# A nanobody against a conserved Sulfolobaceae protein

The binder covers a helical surface on a conserved protein from Sulfolobaceae, where aromatic and aliphatic side chains lie among polar and charged ones. All structures and binding outcomes here are computed predictions, not measurements.

Target sequence: MSLIDIMWKLVNYSIPLANDDFETYLTKDGTITEEGLNLWKDAIKAIREAYSKIDKGDKQSSFKLLSQALEKLNSIKSNKPLPPDAKVRFEEVKNNVSKAIELLKS

Starting nanobody: ELQLVESGGGLVQAGGSLTVSCAASGRAFSTYAVGWSRQAPGKERELVAVINSDGRTLYADTVKGRFTISRDNAKNTLYLQMNSLKPEDTAMYYCAAFDTGGPPRAYWGQGTQVTVSG

Computed backbone of the complex, before any changes:
Amino acid sequence: MSLIDIMWKLVNYSIPLANDDFETYLTKDGTITEEGLNLWKDAIKAIREAYSKIDKGDKQSSFKLLSQALEKLNSIKSNKPLPPDAKVRFEEVKNNVSKAIELLKS
Amino acid sequence: ELQLVESGGGLVQAGGSLTVSCAASGRAFSTYAVGWSRQAPGKERELVAVINSDGRTLYADTVKGRFTISRDNAKNTLYLQMNSLKPEDTAMYYCAAFDTGGPPRAYWGQGTQVTVSG
């Protein structure tokens, strides 16, 4: 899967699926704090901006944005274990960001 | 609010062809990235194909070369032409539209069942 394909999947598939978890039950039941939700929102904004930069060929800016996004995603703390489905969707986002970063290094 | 309704699913023999359709109603169909996902029993939903508002397409590796996605913005309709069908293609096929403005959001249809026998 190419870099642009991974980024497309992140922006148009992985993130919309996971965002419902964060915006709805994870925050409302206290599993994710308001700080965690803000980290999530900042990360997805950075990923969406990185996608635009990759589409324009700006690999340097996209690398910085994705690295910042991954740092934010890794900083999200939960008060309770994530439900299994939410964990799978969240980990898919993190894994695809990591893959995109590795492709940008080469 | 965007509403999506799939149709055209059914039973088909392995090696056969089928076209599924998705009728969209609501605002601004032409501005969305739209696509198909599928879910087989006991498996996670997987992306099949998508077409952006600018016409760029993306296919899952498992369907590349066999499936063709297209959209008709005048009719607010999304199509998936499926050729060389395999039993592994058996799934509920969901039409989707992806809003990437503001908070990201996915809109889903109810699904149409495709069953490939043989």

Numbering runs sequentially along each chain, not by an antibody scheme. Of the nanobody's three binding loops, CDR1 initially grazes target Asn12, CDR2 gathers around target Trp8, and CDR3 lies across the target from Val11 to Asn19, also reaching Ile44 and Arg48. Mutations are always in the binder, and each variant is built from and compared with the template, the best design so far.

## The helix bearing target Trp8 and Asn12

Is this binder improved by T100D and P104E? It appears not; predicted binding worsens. In CDR3, Thr100 rests on target Val11 and Asn12, while Pro104 nestles among target Ile15, Pro16, Asn19 and Ile44. The variant has no reliable placement, perhaps because carboxylates are costly to bury on this partly hydrophobic surface.

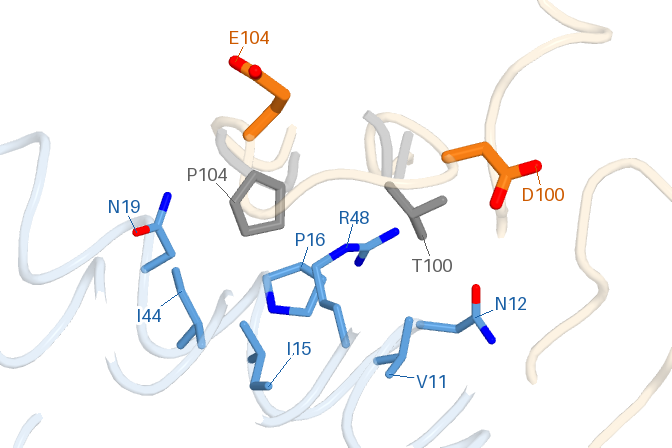
T100D and P104E near target Val11, Asn12, Ile15 and Ile44, with old side chains gray, new ones orange and target residues blue. Dashes in these pictures mark polar contacts in a single prediction; the discussion ignores those that don't recur across predictions.

Is the variant with A33S and N52D an upgrade or a downgrade? A predicted upgrade, and it becomes the template. Ser33 in CDR1 packs against target Asn12 and adds a hydrogen bond that alanine's methyl cannot make. Asp52 in CDR2 keeps asparagine's packing and hydrogen bond with target Trp8. Binder Arg56 also settles against that tryptophan, and the binder's Gly101 backbone bonds to target Arg48. Either mutation could be responsible for the gain.

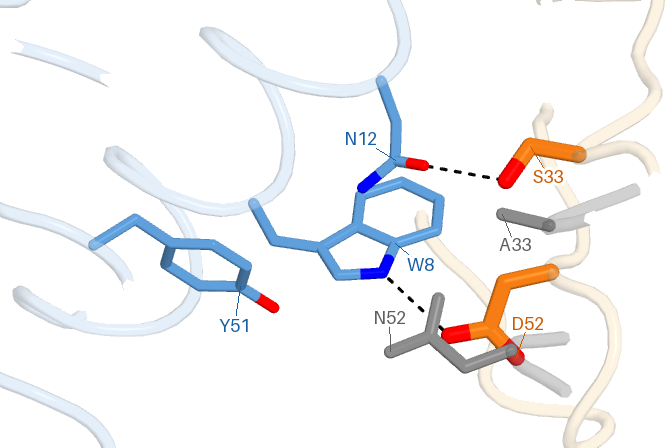
A33S and N52D with target Trp8, Asn12 and Tyr51.

Would F98Y and G102D tighten or loosen the grip on the target? Neither, by prediction, so the template stays. In CDR3, Tyr98 covers target Asn12, Tyr13 and Pro16 as phenylalanine does, and Asp102 only brushes target Lys45 and Arg48.

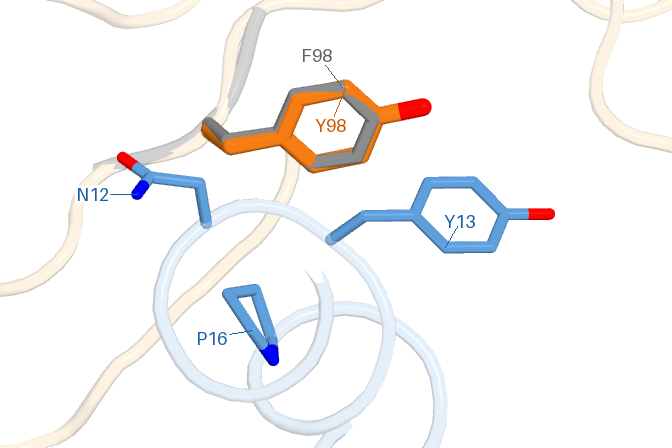
F98Y beside target Asn12, Tyr13 and Pro16.

How would you describe the impact of I51T, F98Y and G102D together? Positive, the prediction suggests, and all three are carried forward. Only I51T, in CDR2, separates this variant from the previous one, so it makes the difference in this background. The contacts do not show why: threonine, like isoleucine, hardly reaches target Trp8.

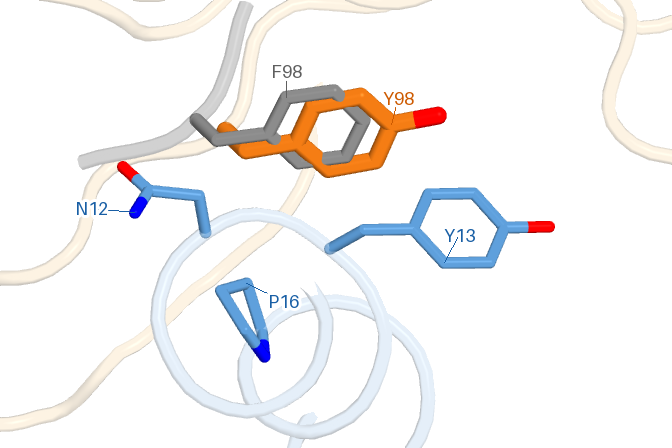
F98Y in this variant, with target Asn12, Tyr13 and Pro16.

Should S33G with D99E be avoided? Yes, predicted binding drops, and the binder's position becomes uncertain. Glycine lacks the hydroxyl that bonds to target Asn12, a plausible cost. Binder Asp99 only skims target Pro16, though lengthening it may also matter.

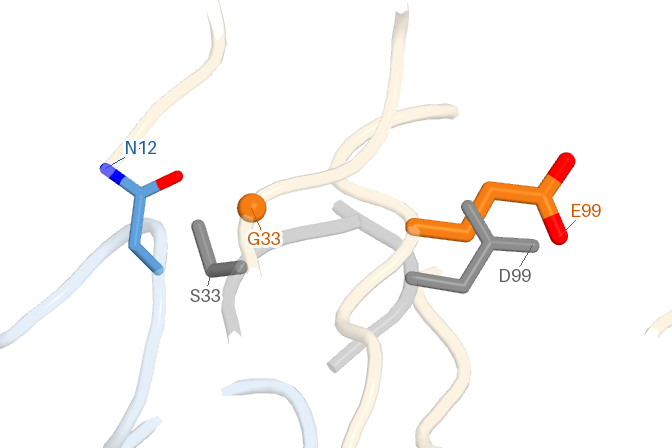
S33G and D99E with target Asn12.

Is the binder improved by Y98A and R105Y in CDR3? It appears not; modelled binding worsens. Ala98 keeps contact with target Pro16 but loses Asn12 and Tyr13, as expected when a broad ring shrinks to a methyl. Binder position 105 stays peripheral. New framework contacts, Glu44 with target Val88 and Leu47 with target Lys9, do not compensate.

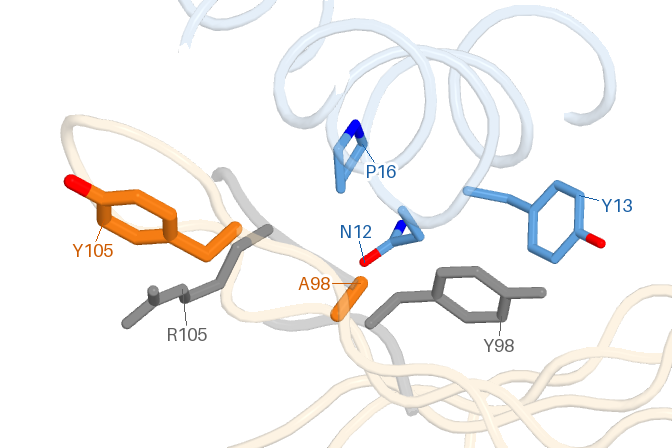
Y98A and R105Y near target Asn12, Tyr13 and Pro16.

Is S33G with D52P an upgrade or a downgrade? A large predicted downgrade, without a dependable binding position. The variant removes the side chains that hydrogen-bond to target Asn12 and Trp8, and proline may also distort CDR2.

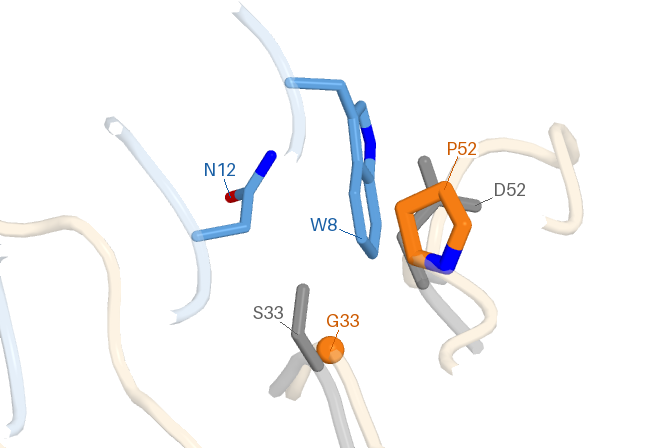
S33G and D52P with target Trp8 and Asn12.

Would S33H, R56L and Y98S tighten or loosen the grip? They are predicted to loosen it greatly, leaving no convincing complex. Histidine may crowd target Asn12, and Ser98 lacks the ring that covers target Tyr13. Binder Arg56 lies against target Ile4 and Trp8 and forms a salt bridge with Asp5, which leucine cannot reproduce. These possible costs cannot be separated.

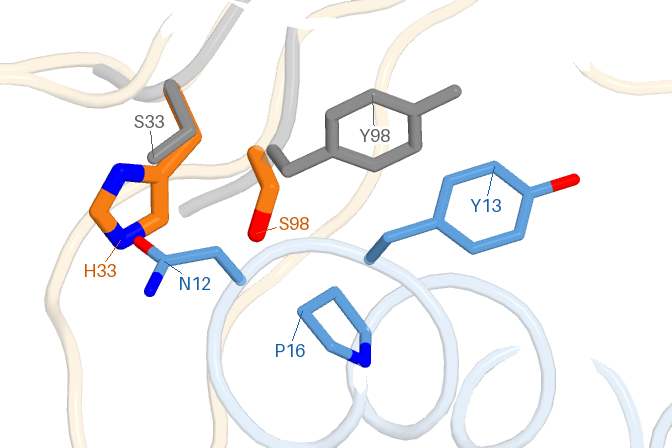
S33H and Y98S laid onto the template's pose, with target Asn12, Tyr13 and Pro16.

## CDR3 and its neighbors, from target Val11 to Asn19

What impact do D99Y, T100E and P104Y have on binding? A strongly negative one is predicted, and the placement is unreliable. Glutamate brings charge to where threonine meets target Val11 and Asn12. One tyrosine replaces a marginal contact with target Pro16, while the other replaces the compact proline beside target Ile15, possibly disturbing the loop's shape.

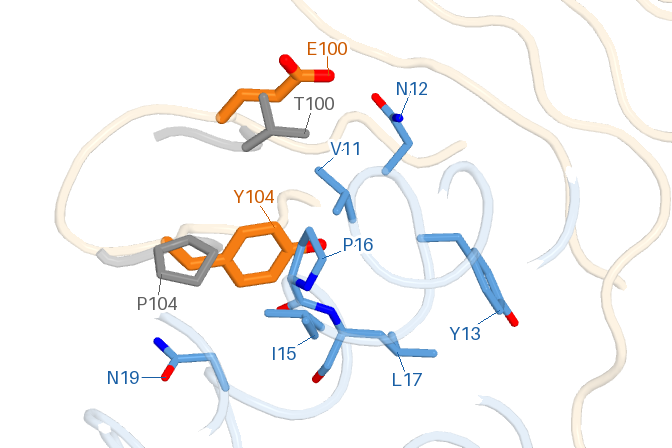
T100E and P104Y laid onto the template's pose, near target Val11, Asn12, Ile15 and Asn19.

Should T51M with T100F be avoided? Yes, computed binding drops sharply, and no trustworthy pose emerges. A rigid phenyl ring may fit poorly in threonine's place against target Val11 and Asn12. Binder position 51 scarcely meets the target, but it has already mattered once, so methionine may share the blame.

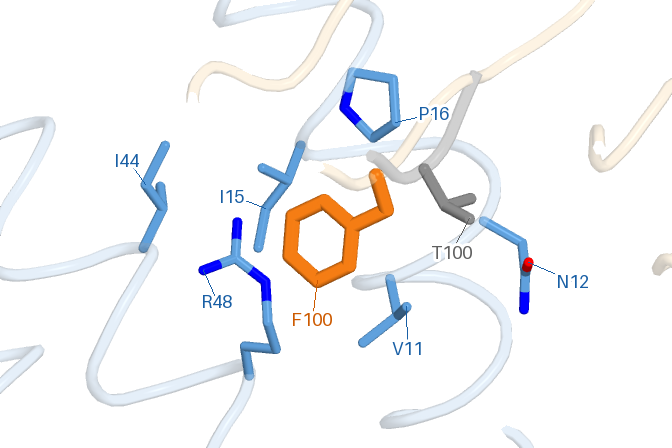
T100F among target Val11, Asn12, Ile15, Pro16, Ile44 and Arg48.

Is the binder improved by S33V and R105E? It appears not; predicted binding weakens. Val33 still sits against target Asn12 but has no hydroxyl to bond with it, while Glu105, like arginine, only grazes target Pro16. Binder Leu58 and Thr100 also lose their packing with target Met1 and Val11, respectively.

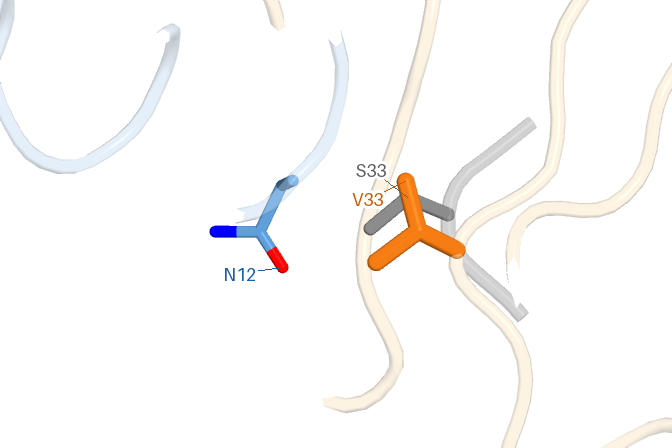
S33V beside target Asn12.

Is T51W with A106Y an upgrade or a downgrade? A steep downgrade in the prediction, with no clear placement. Ala106 in CDR3 rests on target Leu17, and Thr51 in CDR2 is at the fringe of target Trp8. A large ring may be hard to accommodate at either position.

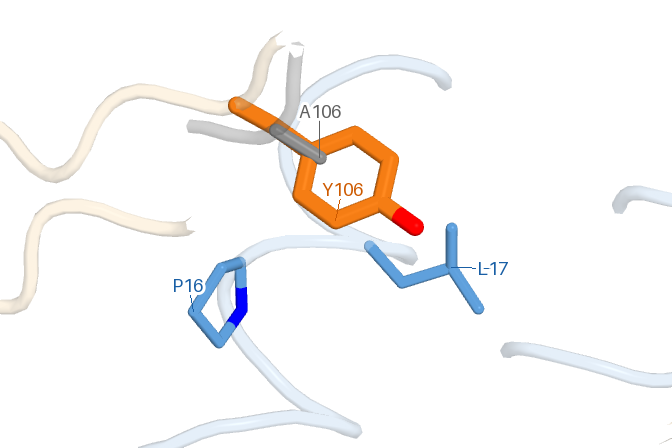
A106Y laid onto the template's pose, with target Pro16 and Leu17.

## The flanks at target Trp8 and Asp20

Would A28G and V50L tighten or loosen the grip? Tighten it, according to the prediction, and both enter the template. In CDR2, valine touches target Trp8, whereas the longer leucine also reaches Tyr13. That extra hydrophobic contact may help, although Gly28 in CDR1, which has no steady target contact, could act indirectly.

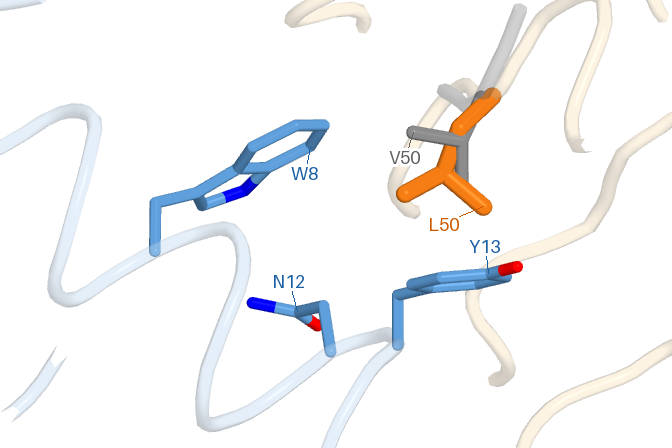
V50L with target Trp8, Asn12 and Tyr13.

How would you describe the impact of R105L and A106L? Strongly negative for predicted binding. Both original residues lightly touch target Pro16 and Asp20. Leu105 stays marginal and Leu106 gains packing with target Leu17, but binder Pro104 loses its contact with target Ile15 and its backbone hydrogen bond to Asn19. The pair seems to unseat the neighboring proline.

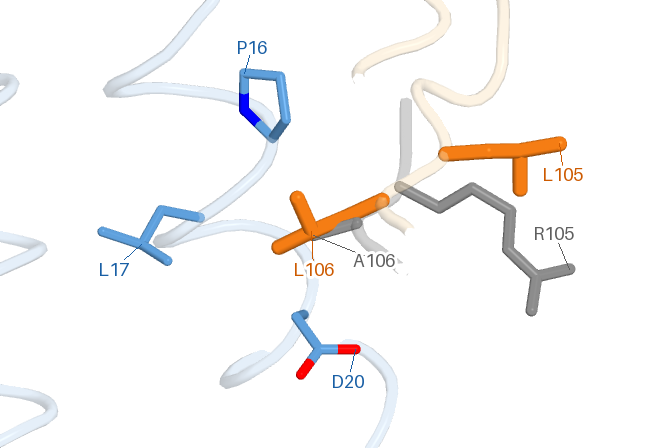
R105L and A106L near target Pro16, Leu17 and Asp20.

Should the combination of L50V, T57A and P103N be avoided? No, it boosts predicted binding and becomes the template. The restored Val50 gives up target Tyr13, Ala57 loses a faint contact with target Trp8, and Asn103 merely skims target Asn19 and Glu23. The gain may arise elsewhere: binder Asp102 now forms a salt bridge with target Arg48, and binder Ser33 redirects its hydrogen bond to the backbone of target Asn12. Leucine's extra reach is evidently dispensable here.

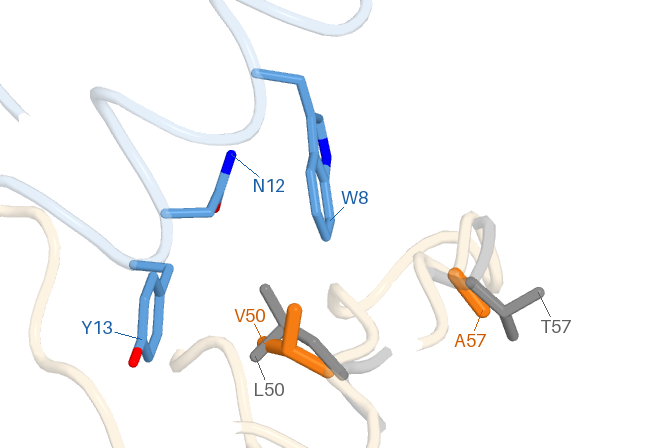
L50V and T57A with target Trp8, Asn12 and Tyr13.

## CDR3 between target Asp20 and Arg48

Is the binder improved by D99P and D102S? It appears not; predicted binding is far worse, and the pose is uncertain. Serine cannot keep the salt bridge with target Arg48. Proline replaces a residue that hardly meets target Pro16, but it may bend CDR3 unfavorably.

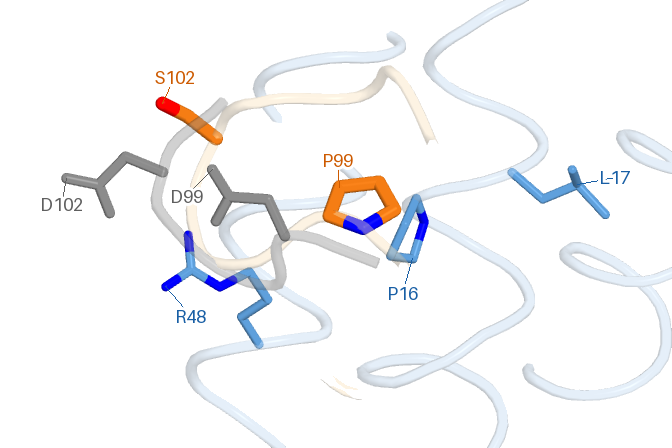
D99P and D102S laid onto the template's pose, with target Pro16, Leu17 and Arg48.

Is R105K with A106T an upgrade or a downgrade? Neither; it is a predicted sideways move and is not kept. Lys105 preserves arginine's charge and light contacts. Thr106 retains a backbone hydrogen bond to target Asp20 and adds side-chain bonds to that residue and to the target backbone at Pro16 and Leu17. These may only repay the cost of displacing water.

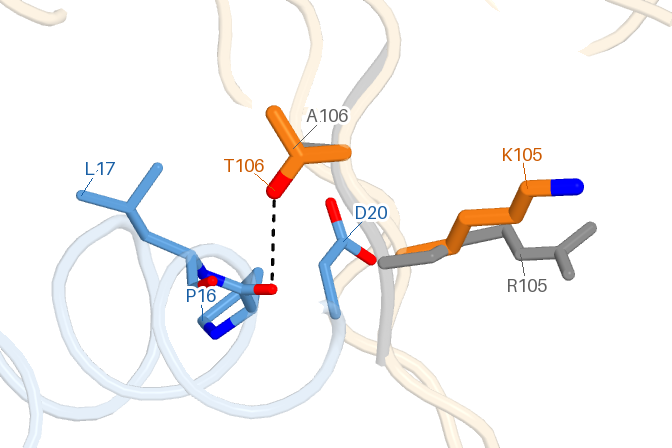
R105K and A106T near target Pro16, Leu17 and Asp20.

Would T100M and P104F tighten or loosen the grip? Loosen it greatly, the prediction says. Met100 adds packing with target Val11 and a backbone bond to Arg48, while Phe104 trades target Pro16 for Arg48. Binder Ser33 shifts its bond off the backbone of target Asn12 to the side chain, and binder Ser37 bonds to target Tyr13. These contacts do not explain so large a loss; giving up proline's rigidity is one possible cause.

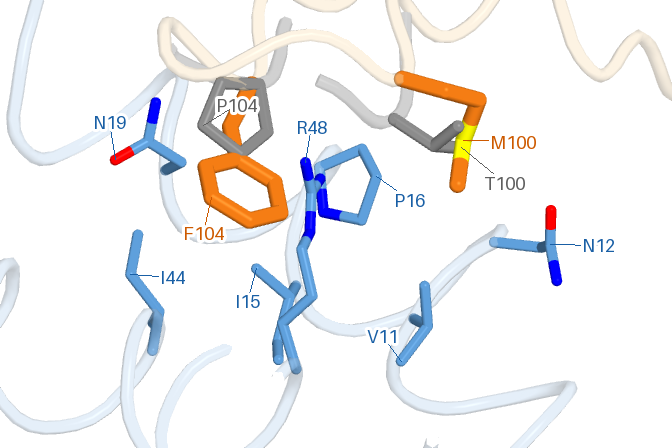
T100M and P104F among target Val11, Asn12, Pro16, Asn19 and Arg48.

What impact do D54G and T100Q have? A positive one on predicted binding, and both are kept. The template's Thr100 simply rests on target Asn12, whereas Gln100 hydrogen-bonds to it, packs against target Val11 and bonds through its backbone to Arg48. A flexible, neutral amide seems suited to this mixed surface. Position 54 in CDR2 has no steady target contact before or after, but an indirect contribution remains possible.

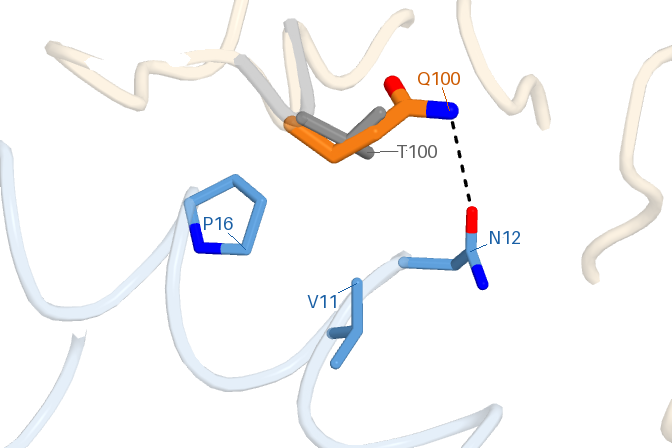
T100Q with target Val11, Asn12 and Pro16.

## The whole interface

This last variant is the best overall, with predicted binding far better than at the start and a confidently modelled interface. It carries A28G, A33S, I51T, N52D, D54G, T57A, F98Y, T100Q, G102D and P103N.

Final nanobody: ELQLVESGGGLVQAGGSLTVSCAASGRGFSTYSVGWSRQAPGKERELVAVTDSGGRALYADTVKGRFTISRDNAKNTLYLQMNSLKPEDTAMYYCAAYDQGDNPRAYWGQGTQVTVSG

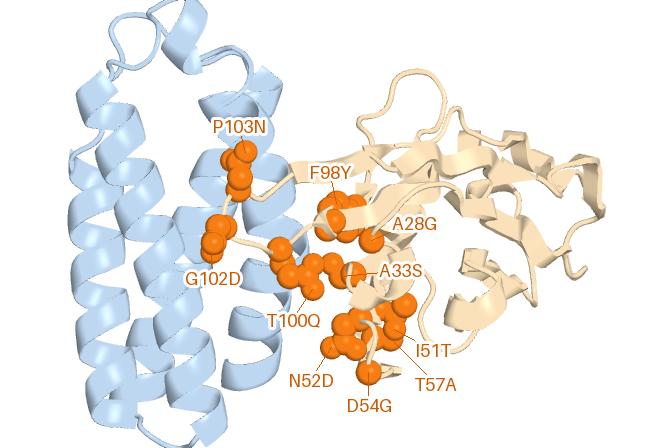
The final complex, with the target pale blue, the binder pale orange and side chains that differ from the start as orange spheres.

The predictions favor surrounding target Trp8 with the binder's aliphatic Val50 and Leu58, the long side chain of Arg56, and a hydrogen-bond acceptor such as Asp52. At target Asn12 they favor neutral polar partners: a small hydroxyl at binder position 33 and an amide at 100. In CDR3 they also favor an aromatic ring at 98 over target Tyr13 and Pro16, an acid at 102 facing target Arg48, proline at 104 against target Ile15 and Ile44, and a small residue at 106 beside target Leu17. Threonine is preferred at binder position 51 despite its minimal contact.

They disfavor variants that remove the binder's Ser33, Pro104 or ring at 98, put an acid or a ring at 100, or add a bulky side chain at 106. Because these mutations come in combinations, the preference at any single position is largely an inference.